Designing a Minibinder for an SOS Response-Associated Peptidase

How does a small protein cover a surface that mixes oily side chains, exposed backbone and scattered charges? Nonpolar groups gain from being buried, while polar groups need new partners for the water they give up. This is the problem posed by a site on an SOS response-associated peptidase family protein from Brevundimonas sp.

The target sequence is: MRPSWPLRFGFPPPAPKRPPVINFRSEGRRFSNGPAGGRCLVPVSGFYEFTGTKYPKTRWVLRGVDQPFVALAAIWRAGADGAPDAFSLLTAGPGPDVAPYHDRGVIPLPPAAWADWLFDRRPAGELLAPPPAGTLVAEPAPRGG

The 63-residue binder starts as: MSEKEAVVVVLSDDGKVALRPASLLGAPSREDFDAFIRALVENGVIKNPYRDEDGDIYAYYAR

A model of the two together, with the target as the first chain:
Amino acid sequence: MRPSWPLRFGFPPPAPKRPPVINFRSEGRRFSNGPAGGRCLVPVSGFYEFTGTKYPKTRWVLRGVDQPFVALAAIWRAGADGAPDAFSLLTAGPGPDVAPYHDRGVIPLPPAAWADWLFDRRPAGELLAPPPAGTLVAEPAPRGG
Amino acid sequence: MSEKEAVVVVLSDDGKVALRPASLLGAPSREDFDAFIRALVENGVIKNPYRDEDGDIYAYYAR
């Protein structure tokens, strides 16, 4: 059988009129693989952070230093009753590279951790940490014209 | 954005690794995505990746 519908970014809202759950706090949680969902990796070219106390905020893009992509730790869940499967990006504390921009961050995993994360070979708490200083670089990313 | 490869790498219910299409902004370009696939192979996450006739990439568990 060919793959089902594309995975939707964001778990269904927890209540009517609430936004989808696109970020999921990782602290103190177990993330096990099973038929209803599991651990996953999401390659991205970068991710945005915003600074400033007044609108419009300054937008920044963070990317891996000398890397064409980073692989973000995430979880997915199977959809029920014809709904598409969905995924959400895990977050943790910001780490040294993100801290100047926000007090939370998505979690780029180094390649050495990918298999351990995906295959549940190590506890989530050992893997889901902000990357060390020098892993990410931020550049101004004004919204397009 | 043009020419993006938006996927999520999952362990499917049959124990294989799949690169499933996803609805995501910020996905890498096709060139950078091919580098990601090579990195998955190099780090023992997948083996024998292939593209089907629609251009979608599939891969299976590297043991």

All structures here are computed, and whether a change strengthens or weakens binding is a prediction that no measurement has checked. Each step mutates the binder and is compared with the baseline, the best design so far.

What happens with P28→E, in a binder loop? The design ranks lower. Proline rests against the target's P43 and V44, whereas glutamate only grazes V44 and S45, and backbone hydrogen bonds to the target's L7 and S45 disappear. A flexible, charged side chain seems a poor substitute for the rigid ring.

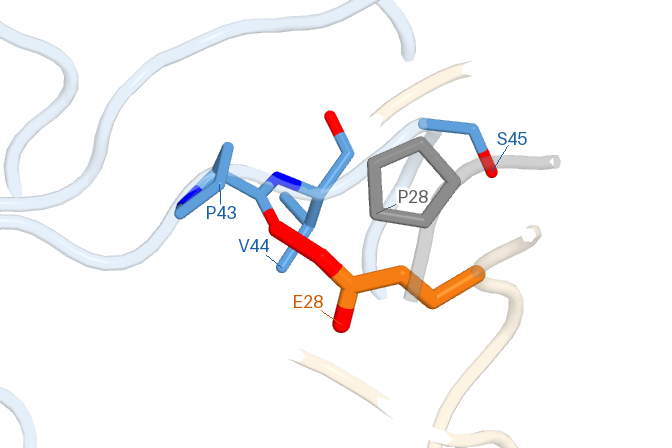
P28→E is shown near target P43, V44 and S45, with the old side chain gray, the new one orange and target residues blue. In every panel, a dashed line is a polar contact in that particular model; the text follows the consensus of the predictions, so the two can differ.

How about R20→V + A35→P, in the second strand and the helix? The pair is predicted to be very harmful. In the baseline, R20 forms a salt bridge with the target's D85 and a hydrogen bond to its W5 backbone, while A35 just reaches its F69. The mutant cannot be placed reliably. Valine cannot make those polar links and proline tends to break helices, so either could be responsible.

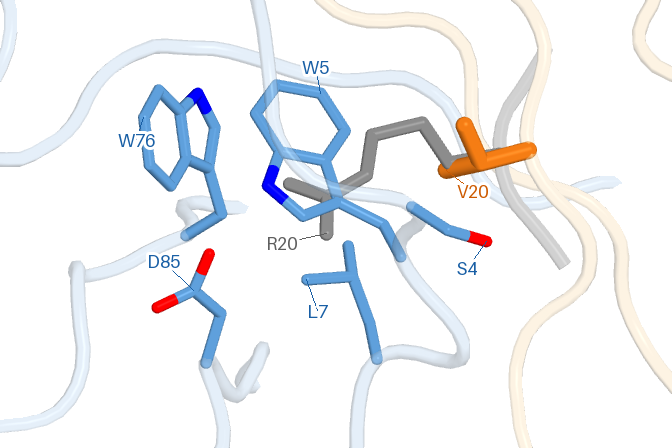
R20→V is shown with target S4, W5, L7, W76 and D85.

What does a small polar residue do in the loop, as in P28→S? It ranks far lower. Serine gives up the contacts with the target's P43 and V44, and the binder's G26 loses its hydrogen bonds to target S45. Since serine is neutral, charge alone cannot explain the trouble at this position.

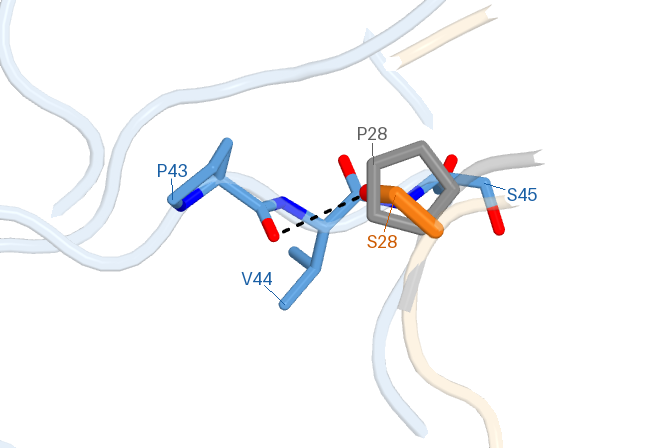
P28→S is shown beside target P43, V44 and S45.

Where does A35→E + Y61→R, in the helix and the fourth strand, leave the design? It ranks higher and becomes the baseline. Glutamate lies against the target's F69, which alanine hardly reaches. Arginine keeps tyrosine's contact with the target's F119, though it brings a positive charge near target R121. The binder's V45 also meets F119. This step alone cannot divide the credit.

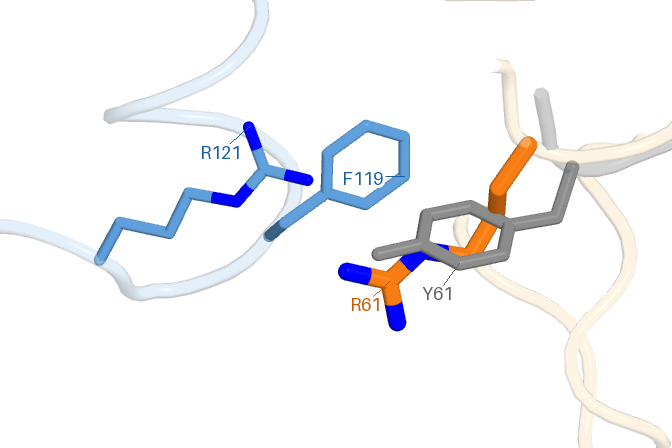
Y61→R is shown with target F119 and R121.

What follows from L11→P + L24→V, in the first two strands? Together they are predicted to be harmful. Proline touches the target's L118 as well as F119, and valine keeps leucine's target partners, F9 and F87. Nearby, the binder's V17 loses L118. The contacts explain little, although proline lacks a backbone NH and may weaken the strand.

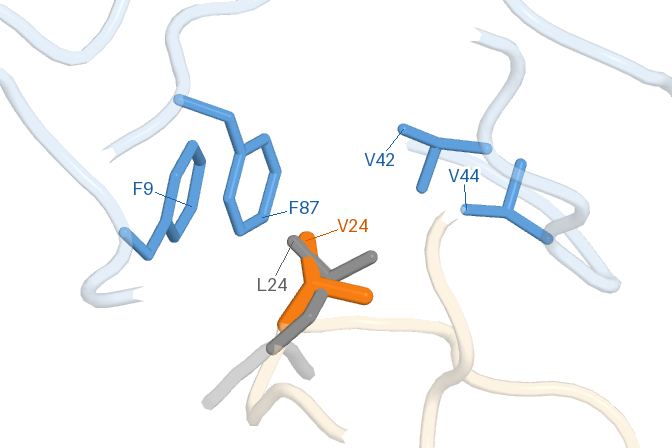
L24→V is shown among target F9, V42, V44 and F87.

How do two conservative mutations in the second strand, V17→I + R20→K, fare? They rank far lower. Isoleucine retains the target's F119 but loses L118. Lysine bonds to the backbone of the target's P3, and the salt bridge with D85 is gone. Arginine's broad, forked tip may matter beyond its charge, though the two mutations are not separated.

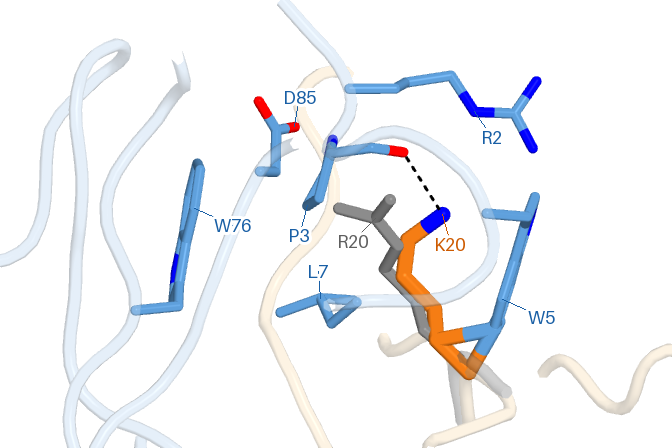
R20→K is shown with target P3, W5, L7 and D85.

What is the effect of F36→N, in the helix? The prediction is that it is harmful. Phenylalanine spans the target's P43, F69 and W114, while asparagine reaches only P43, and the binder shifts on the surface. A small amide probably cannot fill this largely aromatic patch.

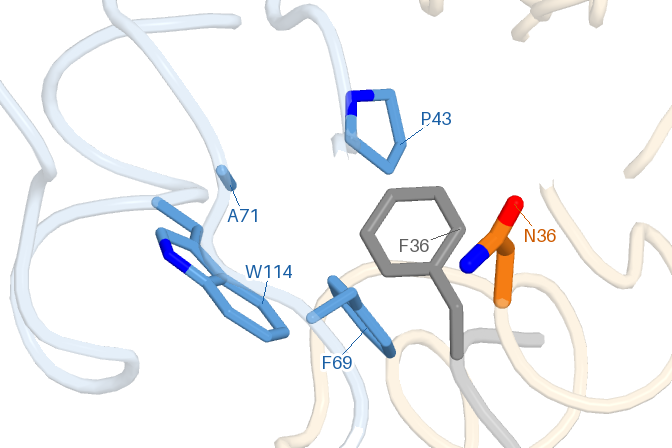
F36→N is shown among target P43, F69, A71 and W114.

What about a nonpolar replacement in the loop, P28→V? This ranks lower. Valine touches the target's V44 and S45 but leaves P43. Charged, polar and nonpolar replacements all lose that contact, suggesting that proline's shape or stiffness is what suits this spot.

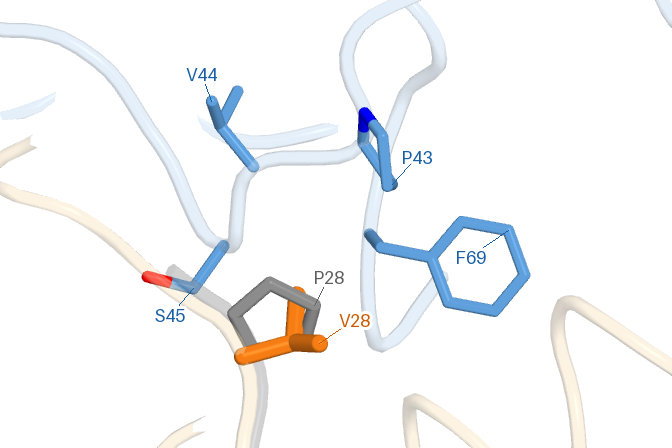
P28→V is shown with target P43, V44, S45 and F69.

How does the design respond to V7→E + D32→N, in the first strand and the loop? It ranks far lower. The contacts of V7 with target P43 and of D32 with target P68 both fade, the binder shifts, and its G26 stops bonding to target S45. Placing a charge beside nonpolar P43 is a plausible cost, but the asparagine may contribute too.

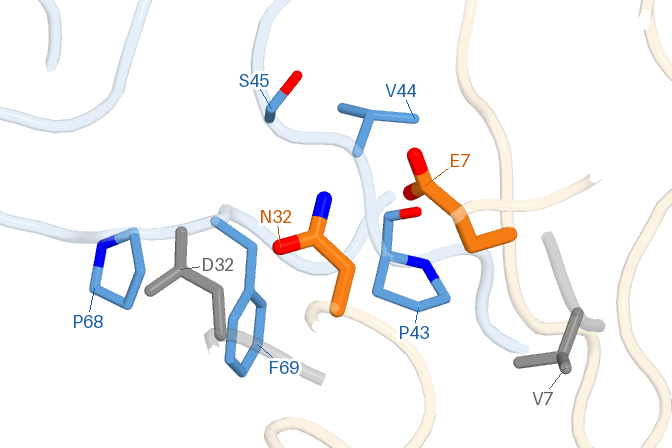
V7→E + D32→N is shown with target P43, V44, S45, P68 and F69.

What comes of L24→M + E35→F, in the second strand and the helix? The combination is predicted to be harmful. Methionine keeps the target's F87 but trades F9 for V42, and phenylalanine meets the target's P68 instead of F69. Each position gives up an aromatic partner, which may outweigh the added nonpolar surface.

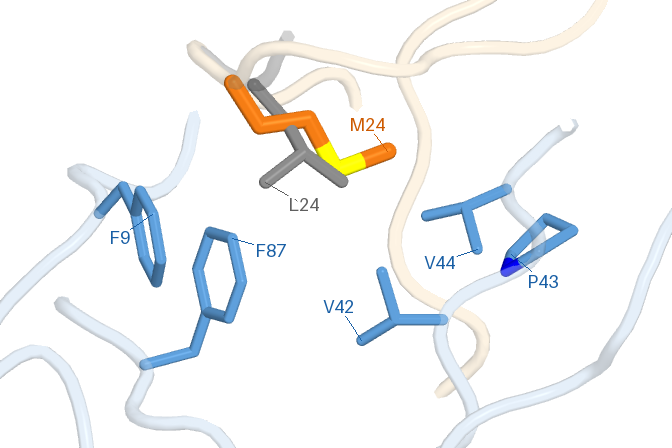
L24→M is shown near target F9, V42 and F87.

What if R61→Y restores the original tyrosine? The design ranks far lower, so arginine matters, at least alongside the binder's E35. Both side chains touch the target's F119, but with tyrosine the backbone of the binder's R63 loses a hydrogen bond to target R121. Arginine may help position the end of the chain, enough to offset the nearby like charge.

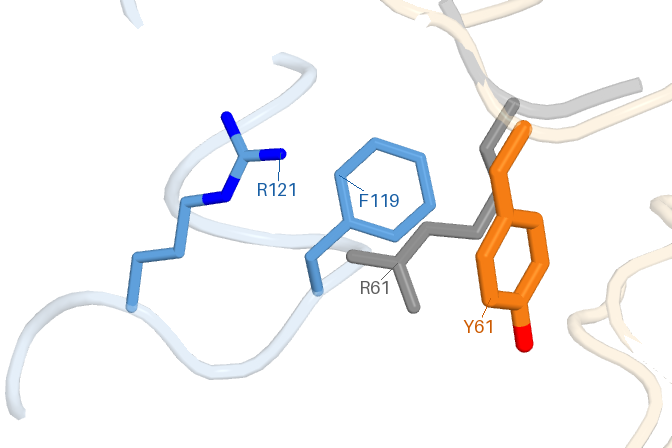
R61→Y is shown beside target F119 and R121.

Does moving a side-chain branch, with L24→I, make a difference? It is predicted to be harmless, ranking about the same, and the baseline keeps leucine. Isoleucine holds the target's F9 and F87 and also reaches L89. The patch appears to accept either shape, and the extra contact brings no evident gain.

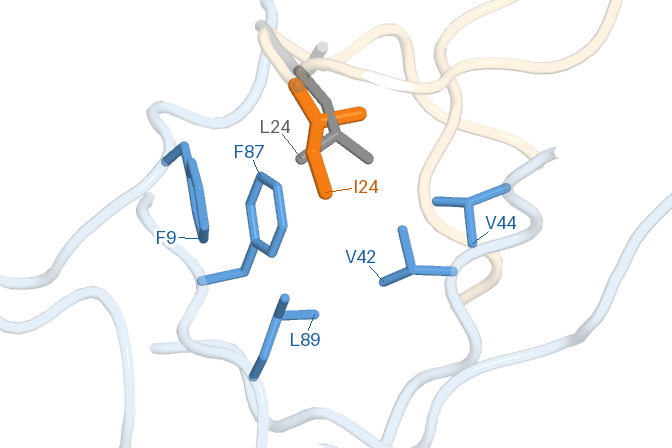
L24→I is shown among target F9, F87 and L89.

What do two glutamates, A22→E + F36→E, do in the second strand and the helix? They are predicted to be very harmful. In the baseline, A22 sits against the target's F87, and F36 against its P43, F69 and W114. No dependable bound arrangement emerges for the mutant. Burying a charge in either nonpolar patch is probably costly.

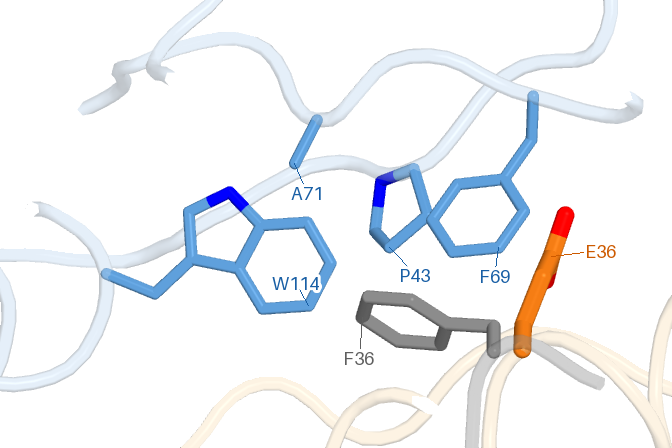
F36→E is shown with target P43, F69, A71 and W114.

How does a larger side chain fare in the first strand, with L11→W? It ranks lower. Leucine touches the target's F119, but tryptophan finds no lasting partner. The binder's V7, V8 and V17 also lose target P43, L7 and L118, respectively. The bulky ring may disturb how the strands sit on the surface.

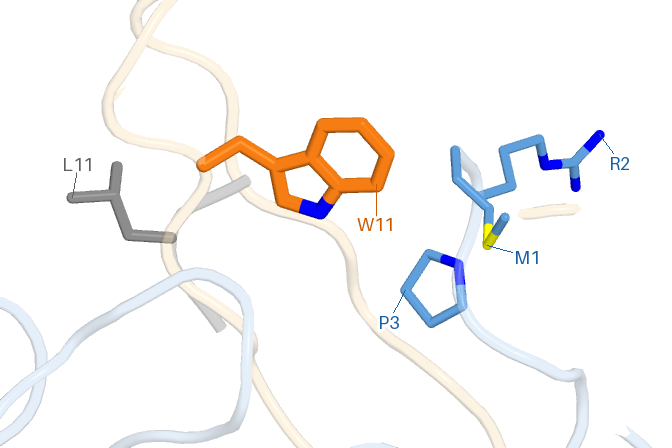
L11→W is shown with target M1, R2 and P3, the old binder overlaid on the new pose.

What does S23→P do in the second strand? The ranking is essentially unchanged, and serine stays. Serine hydrogen-bonds to the backbone of the target's L7, while proline only brushes L7 and F9. Those bonds seem dispensable, perhaps because the binder's P21 also pairs with that backbone.

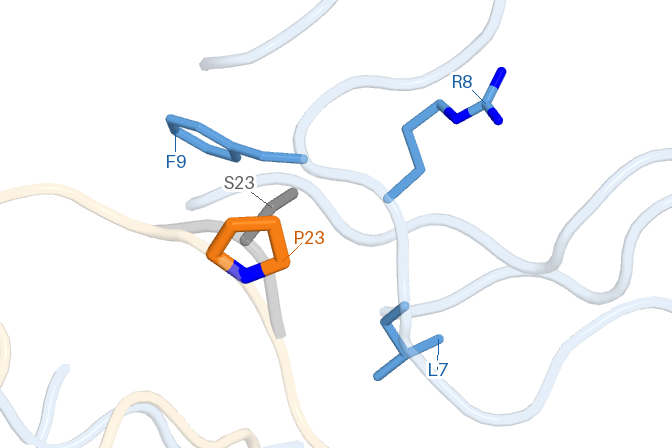
S23→P is shown beside target L7, R8 and F9.

What happens with E31→V, in the loop before the helix? It is predicted to be helpful and joins the baseline. Glutamate has no consistent partner, whereas valine nestles against the target's P43, V44, S45 and F69. The binder's A18 and R20 also come to rest on target W5. Covering more nonpolar surface seems to outweigh the loss of hydrogen bonds between binder G26 and target S45.

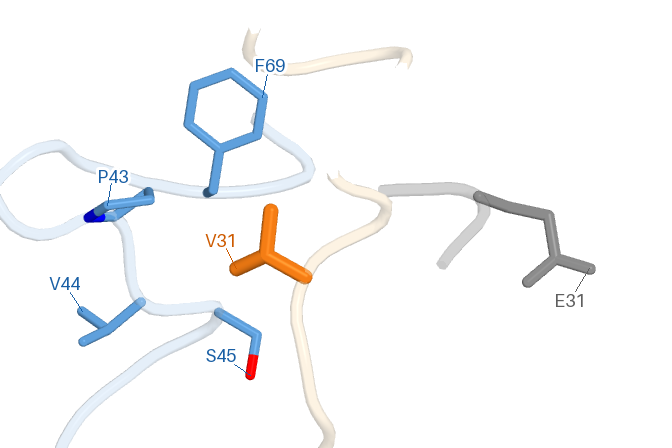
E31→V is shown with target P43, V44, S45 and F69, the old binder overlaid on the new pose.

Where does Y58→D, in the fourth strand, take the design? It ranks far lower. Tyrosine hydrogen-bonds to the target's R2 and lies against its W5. Aspartate holds neither, and the binder's A18 and R20 stop resting on W5 too. A charge opposite to that of R2 apparently cannot replace the ring's reach and surface.

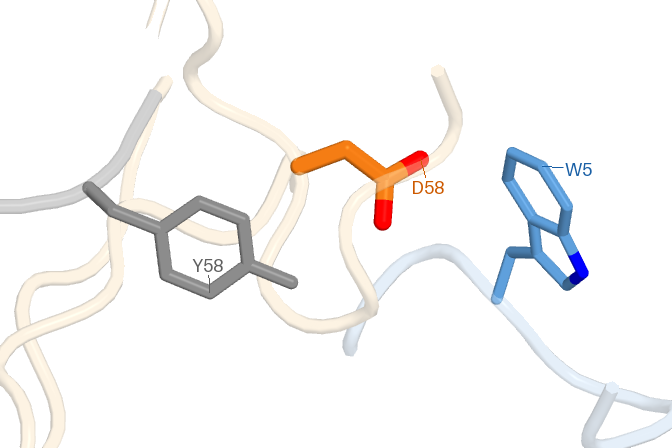
Y58→D is shown with target W5, the old binder overlaid on the new pose.

What about L24→P + R30→Y, in the second strand and the loop? The pair is predicted to be harmful. Proline leaves the target's F87 and only skims F9. Arginine has just a faint contact with target S45, and tyrosine keeps no regular partner. Losing leucine from the aromatic patch is the likelier cause, though it is not isolated.

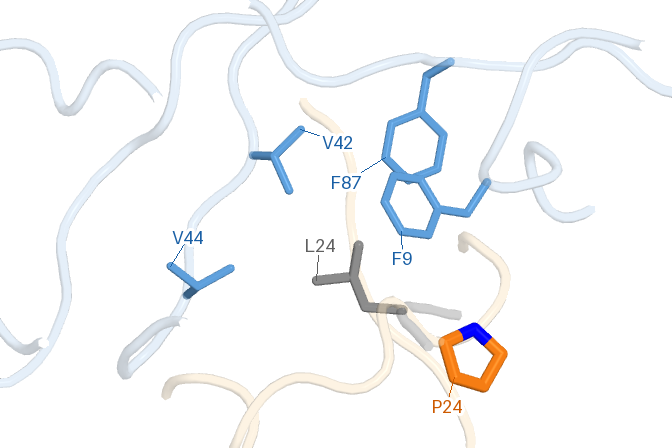
L24→P is shown with target F9, V42, V44 and F87.

How does R20→T + D56→V, in the second and fourth strands, turn out? It ranks far lower. Threonine still touches the target's W5 but lacks arginine's salt bridge to D85 and its hydrogen bonds to the S4 and W5 backbone. Valine gives up aspartate's salt bridge to target R2 and its contact with W5. Losing either charge pair could explain the drop.

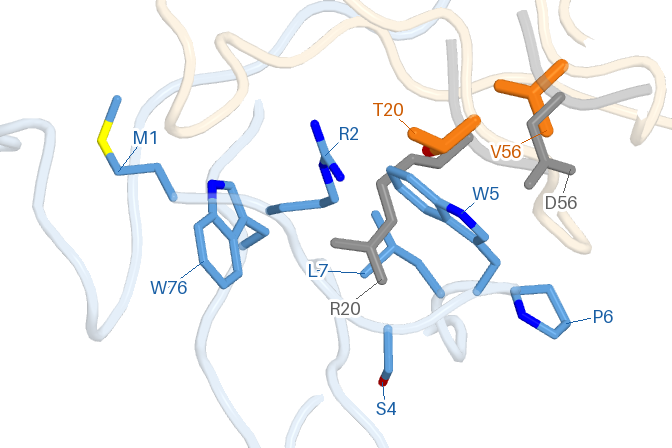
R20→T + D56→V is shown with target R2, S4, W5 and L7.

The best design overall carries E31→V + A35→E + Y61→R. It ranks far higher than the start, and its interface is predicted with confidence.

Its sequence is: MSEKEAVVVVLSDDGKVALRPASLLGAPSRVDFDEFIRALVENGVIKNPYRDEDGDIYAYRAR

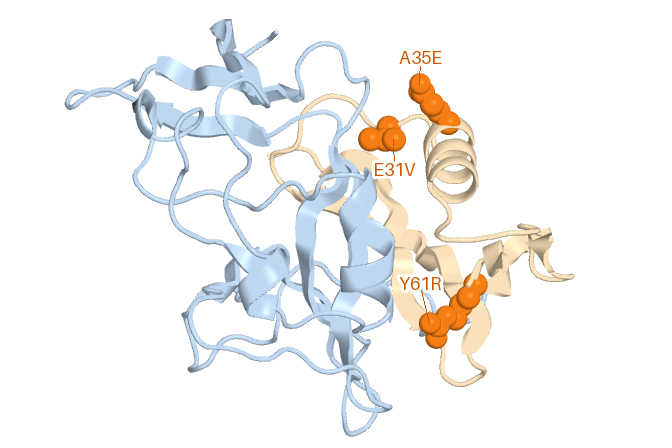
The final complex is shown with the target pale blue, the binder pale orange and the side chains that differ from the start as orange spheres.

What, then, does this target want from a binder? The predictions favor a fitted nonpolar core: valine at binder position 31 and phenylalanine at 36 over the target's P43 and F69, leucine or isoleucine at 24 against its F9 and F87, and leucine at 11 beside its F119. Proline at 28 outranks every replacement tried.

Around that core, they favor tyrosine at 58 for the target's R2 and W5, and arginine over tyrosine at 61. The binder's R20 and D56 supply modelled salt bridges to target D85 and R2, and its E35 lies on target F69, though none of these three is mutated alone.

The predictions argue against putting polar or charged side chains into the nonpolar patches, shortening the residues that reach the target's N-terminal loop, and adding bulk at position 11. Proline in a strand is tolerated at 23, but the designs that carry it at 11 or 24 rank lower.